The starting design was a 94-residue helical minibinder set against a DUF6883 domain-containing protein from Desulfobacterales. It met the target through its first two helices and the loop between them.

Target sequence: MTLGDIVDEIFIDPRKLTHYALNLNSLHGKHKAIVFQKVFNYNQNNHNHLLKQLQNKALKSETFFHSKDKYGSRYTVDIDIEGINKQKGTVRTGWIITKNSNQARLATIYVLKEKK

Starting binder: DLEEEIEFMADVEQIVQENFMDVPVPFDVIDDVIDKFMEHFEKAYNISKNLITRETLEEMFEEAMSKLDEEDRKKLKKDIDKIIDAILKEVYNQ

Modelled complex:
Amino acid sequence: MTLGDIVDEIFIDPRKLTHYALNLNSLHGKHKAIVFQKVFNYNQNNHNHLLKQLQNKALKSETFFHSKDKYGSRYTVDIDIEGINKQKGTVRTGWIITKNSNQARLATIYVLKEKK
Amino acid sequence: DLEEEIEFMADVEQIVQENFMDVPVPFDVIDDVIDKFMEHFEKAYNISKNLITRETLEEMFEEAMSKLDEEDRKKLKKDIDKIIDAILKEVYNQ
């Protein structure tokens, strides 16, 4: 199952990246930001390269049901991402689809670190 | 030193994140619990890693979930023991 089997389009607020997941100065995002920097060399300044890949790949990526309530449904999507220096890895994303919507909105994002 | 400490905190957050992400609770609830737990954990660890015990980790999670409704709390509590086991292993290399 892919996200494109569920919705026609996605929406990513870029501030999820610039103000949180890629922000080393964010109180709550900083640990995610360090992993993005170390694994992919992504930061606030080059965030558009990550954003573009998410927008191009999310609908085609393998997707798992998470939960559903009266407001909508939630899915997780693991997306293959290439870093600035062609590093390869996986980013886990969480998406919300409000009731009666054809659009998934990004709620959470972090790097799946490779375990040793 | 400082770089190693930052990487260690990211490793601990990853343990919690990966174990909670699949629990059928809203993403913002999960993120809030993780953020609150990590604040408590980082503060205690920076004083002394000897403050990191099963009991103190249980207290940190209980405080992080203190404002959740009972249903959400019950769902997240199912994974806490294995998360604590993994964290203690990471702190003490067990």
């Amino acid at each position: 199952m892919t996200l494109g089997d569920i919705v026609d389009e996605i929406f990513i607020d870029p501030r999820k990246l610039t103000h949180y997941a890629l922000n080393l100065n964010s109180l709550h995002g900083k640990h995610k930001a360090i992993v993005f920097q170390k694994v992919f060399n992504y930061n606030q300044n080059n965030h558009n390269h990550l954003l573009k890949q998410l927008q191009n790949k999310a609908l085609k990526s393998e997707t798992f049901f998470h939960s559903k309530d009266k407001y909508g449904s939630r899915y997780t999507v693991d997306i293959d991402i290439e870093g600035i220096n062609k590093q390869k890895g996986t980013v886990r994303t969480g998406w919300i689809i409000t009731k009666n919507s054809n659009q998934a909105r990004l709620a959470t994002i972090y790097v799946l670190k490779e375990k040793k | 030193d400082l770089e190693e400490e930052i990487e260690f905190m990211a490793d601990v957050e990853q343990i919690v994140q990966e174990n909670f992400m699949d629990v059928p609770v809203p993403f913002d609830v999960i993120d809030d619990v993780i953020d609150k737990f990590m604040e408590h954990f980082e503060k205690a660890y920076n004083i002394s890693k000897n403050l990191i015990t099963r009991e103190t980790l249980e207290e940190m999670f209980e405080e992080a979930m203190s404002k959740l409704d009972e249903e959400d709390r019950k769902k997240l509590k199912k994974d806490i023991d294995k998360i604590i086991d993994a964290i203690l292993k990471e702190v003490y290399n067990q």

All structures and binding effects here came from computation, and none is an experimental finding.

On binder helix 1, I6, M9 and A10 lay against target H31 and I34, while E7, D11, E13 and E18 paired with target lysines. The backbones of binder M21 and V23 hydrogen-bonded to target H66. On helix 2, F27 rested among target H66, R74, T76, G94, W95, A107 and T108. Each variant was built on the best design so far, called the reference, and mutations always refer to the binder.

Binding with Q14L/V23N/I30Y/E39H was predicted to worsen sharply. The variant could not be placed on the target with confidence. Q14 had hydrogen-bonded to the backbone of target V111, which a leucine side chain cannot do, and E39 to target H28. V23 and, faintly, I30 had met target H66. No single cause could be separated, and the starting design remained the reference.

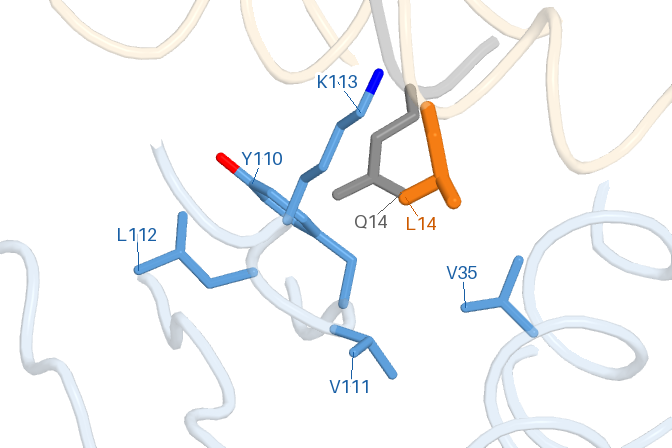
Q14L near target V35 and Y110 to K113, with the old side chain gray, the new one orange and target residues blue. Dashes in these pictures mark polar contacts in a single prediction; the text counts only contacts that most of the models share.

Judged against the reference, I15T/E39I conferred improved predicted binding. Binder I15 had no lasting target contact, whereas the threonine, with its hydroxyl, formed a hydrogen bond to target K113. I39 gave up the glutamate's bond to target H28 and only grazed L27 and H28. Binder A10 and Q14 also gained packing on target I34 and V35, respectively, so a closer fit of helix 1 may have helped. Both mutations were kept.

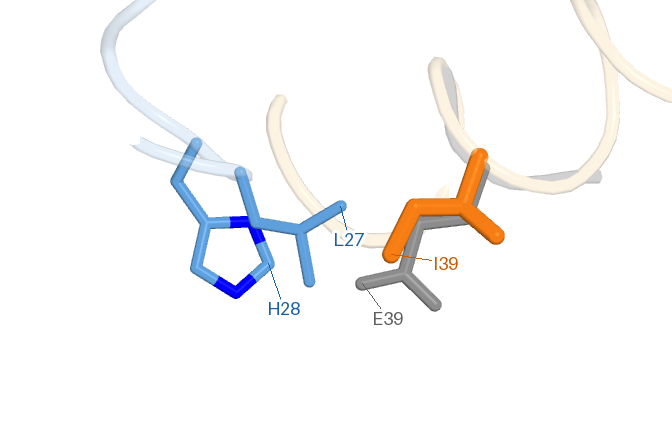
E39I beside target L27 and H28.

Introducing P26Q/E42Y lowered predicted binding by a large margin. Binder P26 had packed against target R74, but the more flexible glutamine only brushed Y71 and R74. E42 had formed a salt bridge with target K30, which uncharged tyrosine could not replace. Binder A10 also lost its packing, and new polar contacts from D31 and D35 apparently did not compensate. The variant was dropped.

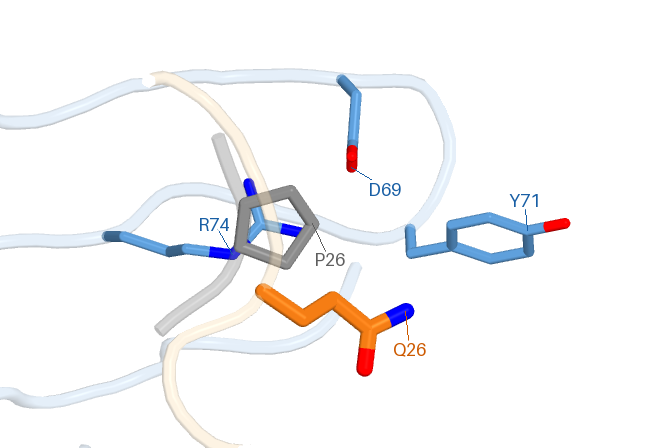
P26Q with target D69, Y71 and R74.

Binding with I39V/E42Y was computed to be much worse. The shorter V39 grazed target H31 instead of L27 and H28, and Y42 held no stable contact. Both E42Y variants had lost the bridge to target K30, suggesting that the acid mattered, although neither tested it alone. The reference stood.

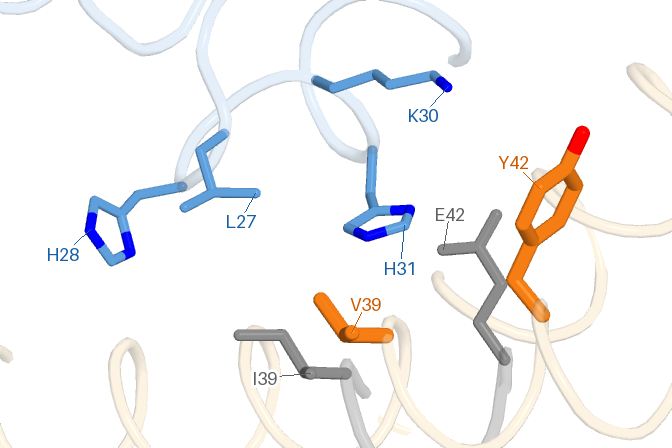
I39V and E42Y near target L27, H28, K30 and H31.

Relative to the reference, I6L/E90Q gave better predicted binding. The mutated sites did not explain this: L6 touched target I34 more lightly than isoleucine had, and Q90, on helix 4, lost a salt bridge to target K113. Binder T15 lost its bond to K113 too. The gains lay on helix 2, where D35 hydrogen-bonded to target Y20 and I39 settled against target H28. This variant became the reference.

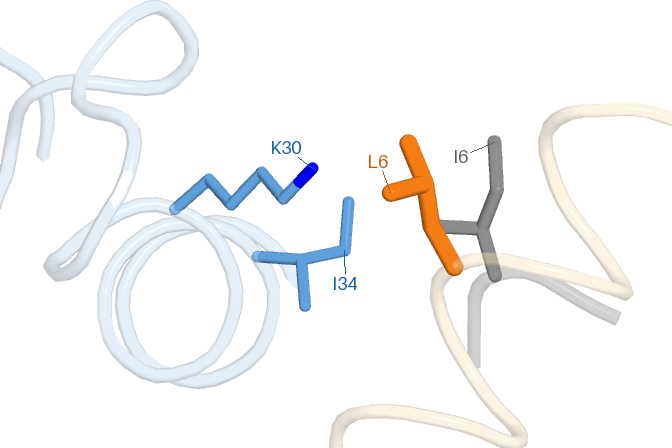
I6L beside target K30 and I34.

Introducing L6I/M9L/K36E/K49P raised predicted binding. The restored I6 packed on target I34 again, while L9 kept only a trace of the methionine's contact with target H31. Binder K36 had made no consistent contact, but E36 lay against target H28 and hydrogen-bonded to it, as suits a carboxylate beside a histidine. Loop position 49 stayed off the interface. Binder D31 added packing on target Y20 and a salt bridge to K32. All four mutations were carried forward, with the credit unassigned.

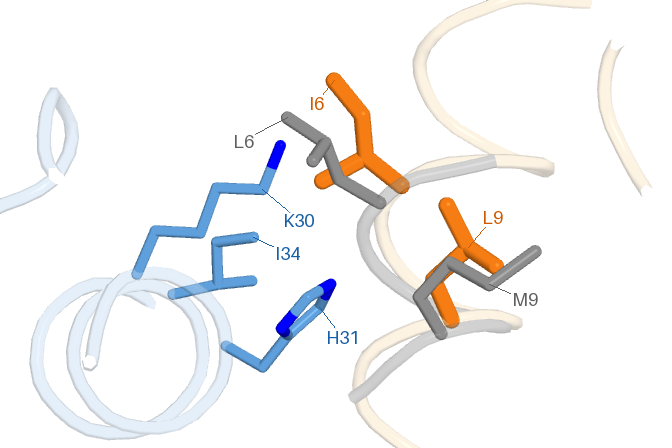
L6I and M9L near target K30, H31 and I34.

Binding with P26W/F27V fell steeply in the prediction, and no reliable pose emerged. Binder F27 had spread its ring over the target strands around G94 and A107, a surface that a small, branched valine probably could not cover. Tryptophan also put a bulky ring where P26 had fitted against target R74. Neither mutation was kept.

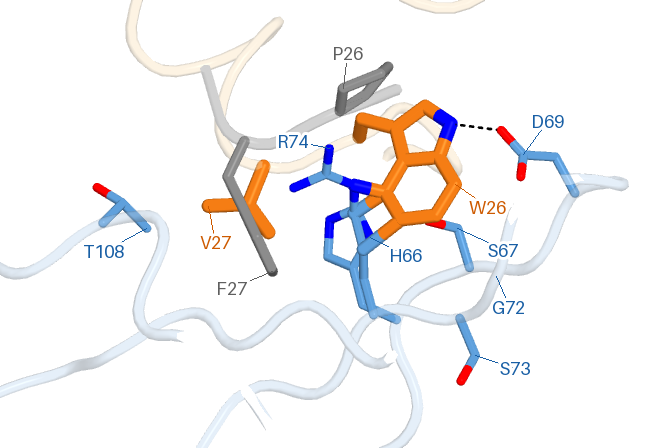
P26W and F27V with target H66, S67, D69, G72 to R74 and T108.

Judged against the reference, F27L/D35P conferred greatly diminished predicted binding. The binder shifted, and L27 lay on target I96, R105 and A107, having left most of the phenylalanine's site. P35 still packed on target Y20 and H28 but lost the hydrogen bond to Y20. Proline may also have strained helix 2, so the loss could not be pinned on leucine alone. The reference was unchanged.

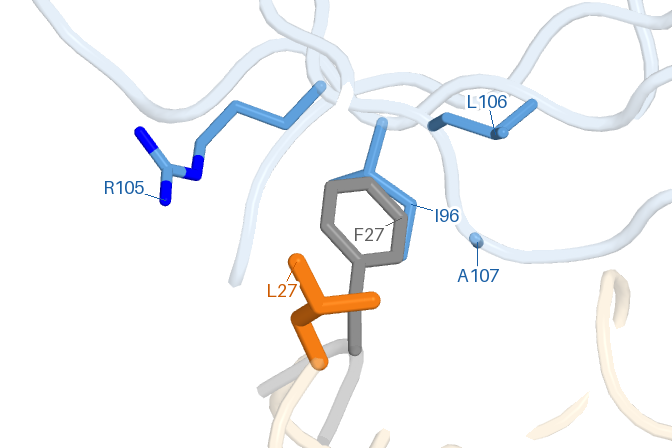
F27L near target I96 and R105 to A107, with the old binder laid onto the new pose.

Introducing E13Q/Q17L reduced predicted binding. Binder Q13 still packed on target H31 but, lacking a charge, lost the salt bridge to K32. L17 packed on target Y110 as the glutamine had, so its hydrophobic side chain brought no new partner. The missing charge pair was a plausible cause, and the variant was set aside.

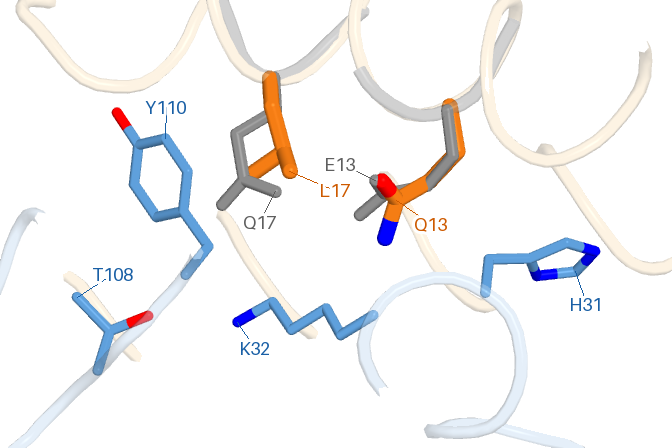
E13Q and Q17L with target H31, K32, T108 and Y110.

Binding with A10I/F27M was predicted to be far worse, with no trustworthy placement of the binder. A10 had packed on target I34, and isoleucine added bulk there. Methionine retained the hydrophobic character of F27 but not its flat, rigid ring. Three different replacements of F27 had now accompanied large losses, which pointed toward that position without isolating it. The reference was retained.

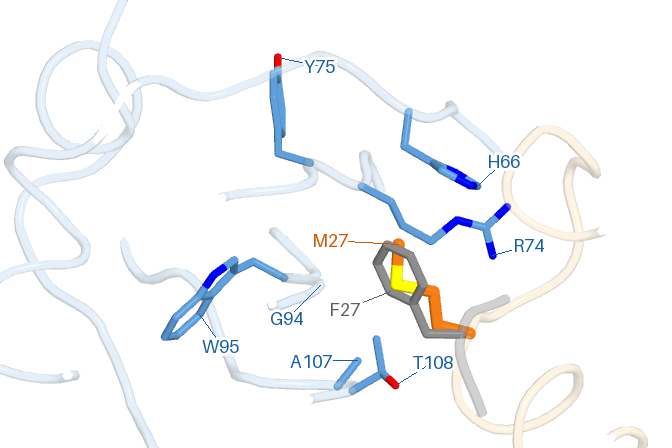
F27M among target H66, R74, Y75, G94, W95, A107 and T108.

Compared with the reference, A10L/E13I/M21F/I39M showed diminished predicted binding, although several side chains reached further. L10 added target V35 to I34, and M39 added target H28 to L27. F21 kept the backbone bond to target H66 and extended from R92 onto T76, T108 and Y110. However, I13 lost the salt bridge to target K32, as Q13 had, and binder I6 came off target I34. These losses may have outweighed the extra packing, and nothing was carried forward.

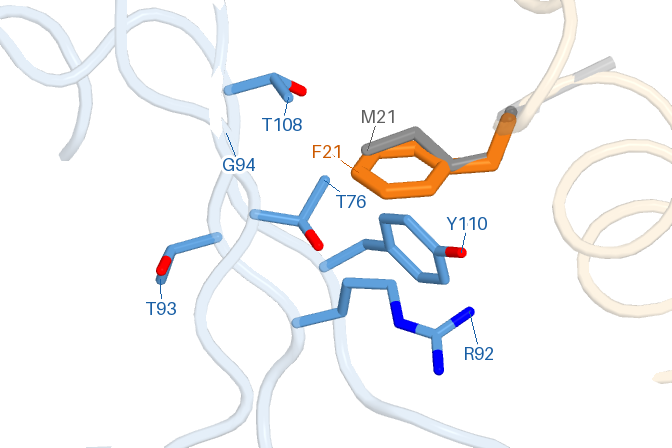
M21F with target T76, R92 to G94, T108 and Y110.

Introducing L9F/D35Q cut predicted binding substantially. F9 skimmed target H31 just as leucine had. The longer, neutral Q35 hydrogen-bonded to target H28 and left Y20. Meanwhile binder E36 lost its own bond to H28, and binder D31 lost target Y20 and K32. The short aspartate thus appeared to support a polar network that glutamine rearranged. The variant was discarded.

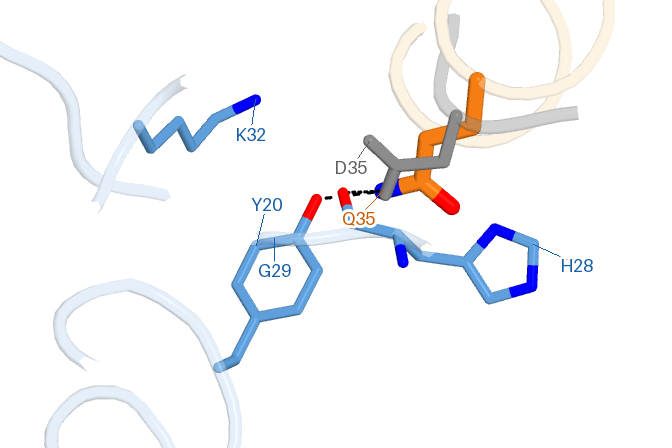
D35Q beside target Y20, H28, G29 and K32.

Binding with A10H/V25Q worsened greatly in the model. Binder H10 left target I34, packed on V35 and K113, and hydrogen-bonded to the V111 backbone. Binder Q14 lost its own bond to that backbone, so the polar histidine may simply have displaced an existing partner. Q25, like the valine, made only glancing contact with target H66, S67 and R74. The reference stayed in place.

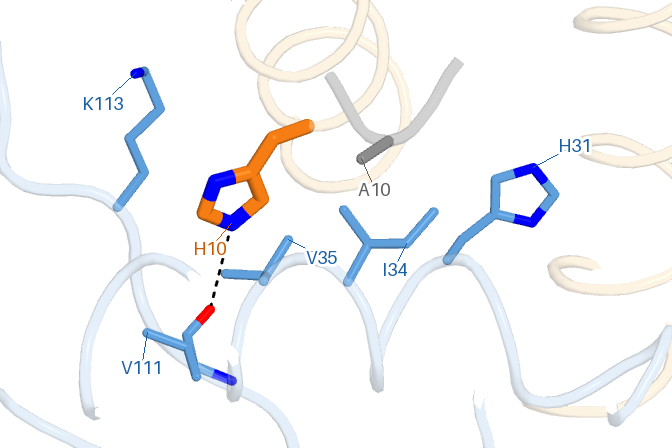
A10H near target H31, I34, V35, V111 and K113.

Against the reference, V23N/P26E/D35S/E42I conferred much weaker predicted binding, and the pose was too uncertain to interpret. The mutations altered both loop residues that had met target H66 and R74. They also removed the acids that had engaged target Y20 (from D35) and K30 and H31 (from E42). Any of these could have contributed, and none was kept.

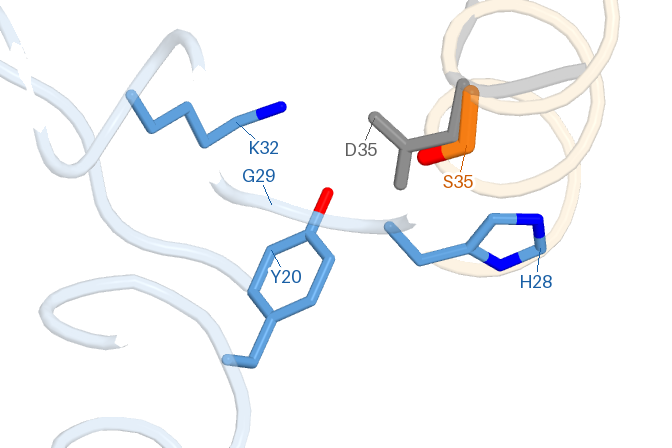
D35S near target Y20, H28, G29 and K32, with the variant laid onto the earlier design's pose.

Introducing D31I/E36L lowered predicted binding severely, leaving no dependable pose. Binder D31 had bridged to target K32, hydrogen-bonded to T108 and packed on Y20, while E36 had bonded to target H28. Aliphatic side chains can make none of those polar bonds, which probably left this patch poorly matched. The reference did not change.

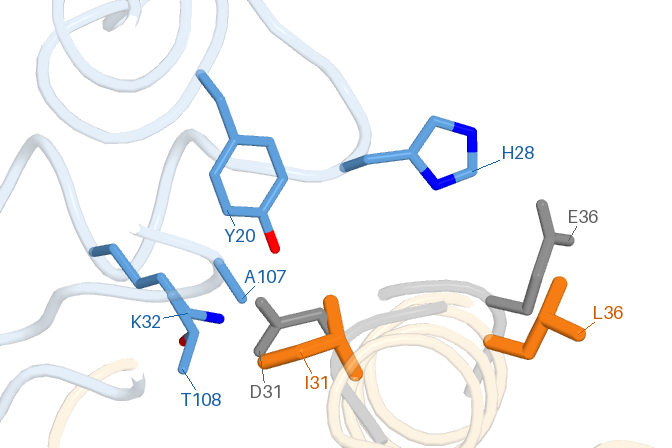
D31I and E36L with target Y20, H28, K32, A107 and T108.

Binding with A10I/I34A was predicted to improve. Binder I10 covered both target I34 and V35, where alanine had reached only I34, a good match of branched hydrophobic side chains. Binder E7 and D11 gained salt bridges to target K113. The binder's own position 34 had no lasting target contact before or after, so any effect of I34A was presumably indirect. The result also suggested that F27M had been the main liability in A10I/F27M. Both mutations were kept.

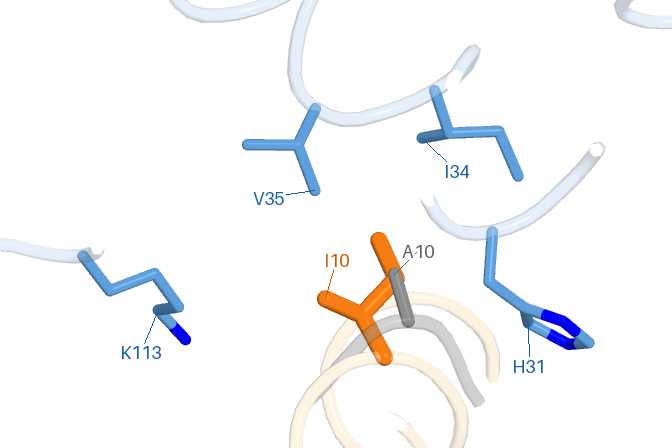
A10I beside target H31, I34, V35 and K113.

That variant was the best overall, with a confidently modelled interface and far better predicted binding than the start. It carried M9L/A10I/I15T/I34A/K36E/E39I/K49P/E90Q, position 6 having returned to isoleucine.

Final binder: DLEEEIEFLIDVEQTVQENFMDVPVPFDVIDDVADEFMIHFEKAYNISPNLITRETLEEMFEEAMSKLDEEDRKKLKKDIDKIIDAILKQVYNQ

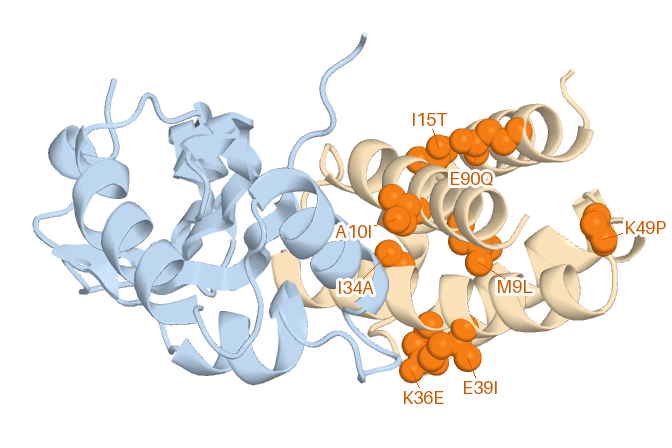
The final complex, with the target pale blue, the binder pale orange and side chains that differ from the start as orange spheres.

Taken together, the predictions favored an aromatic anchor at binder position 27, with phenylalanine on the target strands around G94 and A107. Next to it, they favored P26 against target R74 and a loop presenting the backbones of residues 21 and 23 to target H66. On helix 1, isoleucines at 6 and 10 suited the hydrophobic patch of target I34 and V35, and Q14 supplied a bond to the target V111 backbone.

The rest of the site mostly preferred acids on the binder: E7 and D11 for target K38 and K113, E13 and D31 for K32, D35 for Y20, E36 for H28, and E42 for K30 and H31. Since mutations always came in groups, these preferences were inferences. The predictions argued against aliphatic replacements for F27, histidine at 10, proline at 35, and trading the acids at 13, 31, 35, 36 or 42 for neutral side chains, even when the variant gained packing.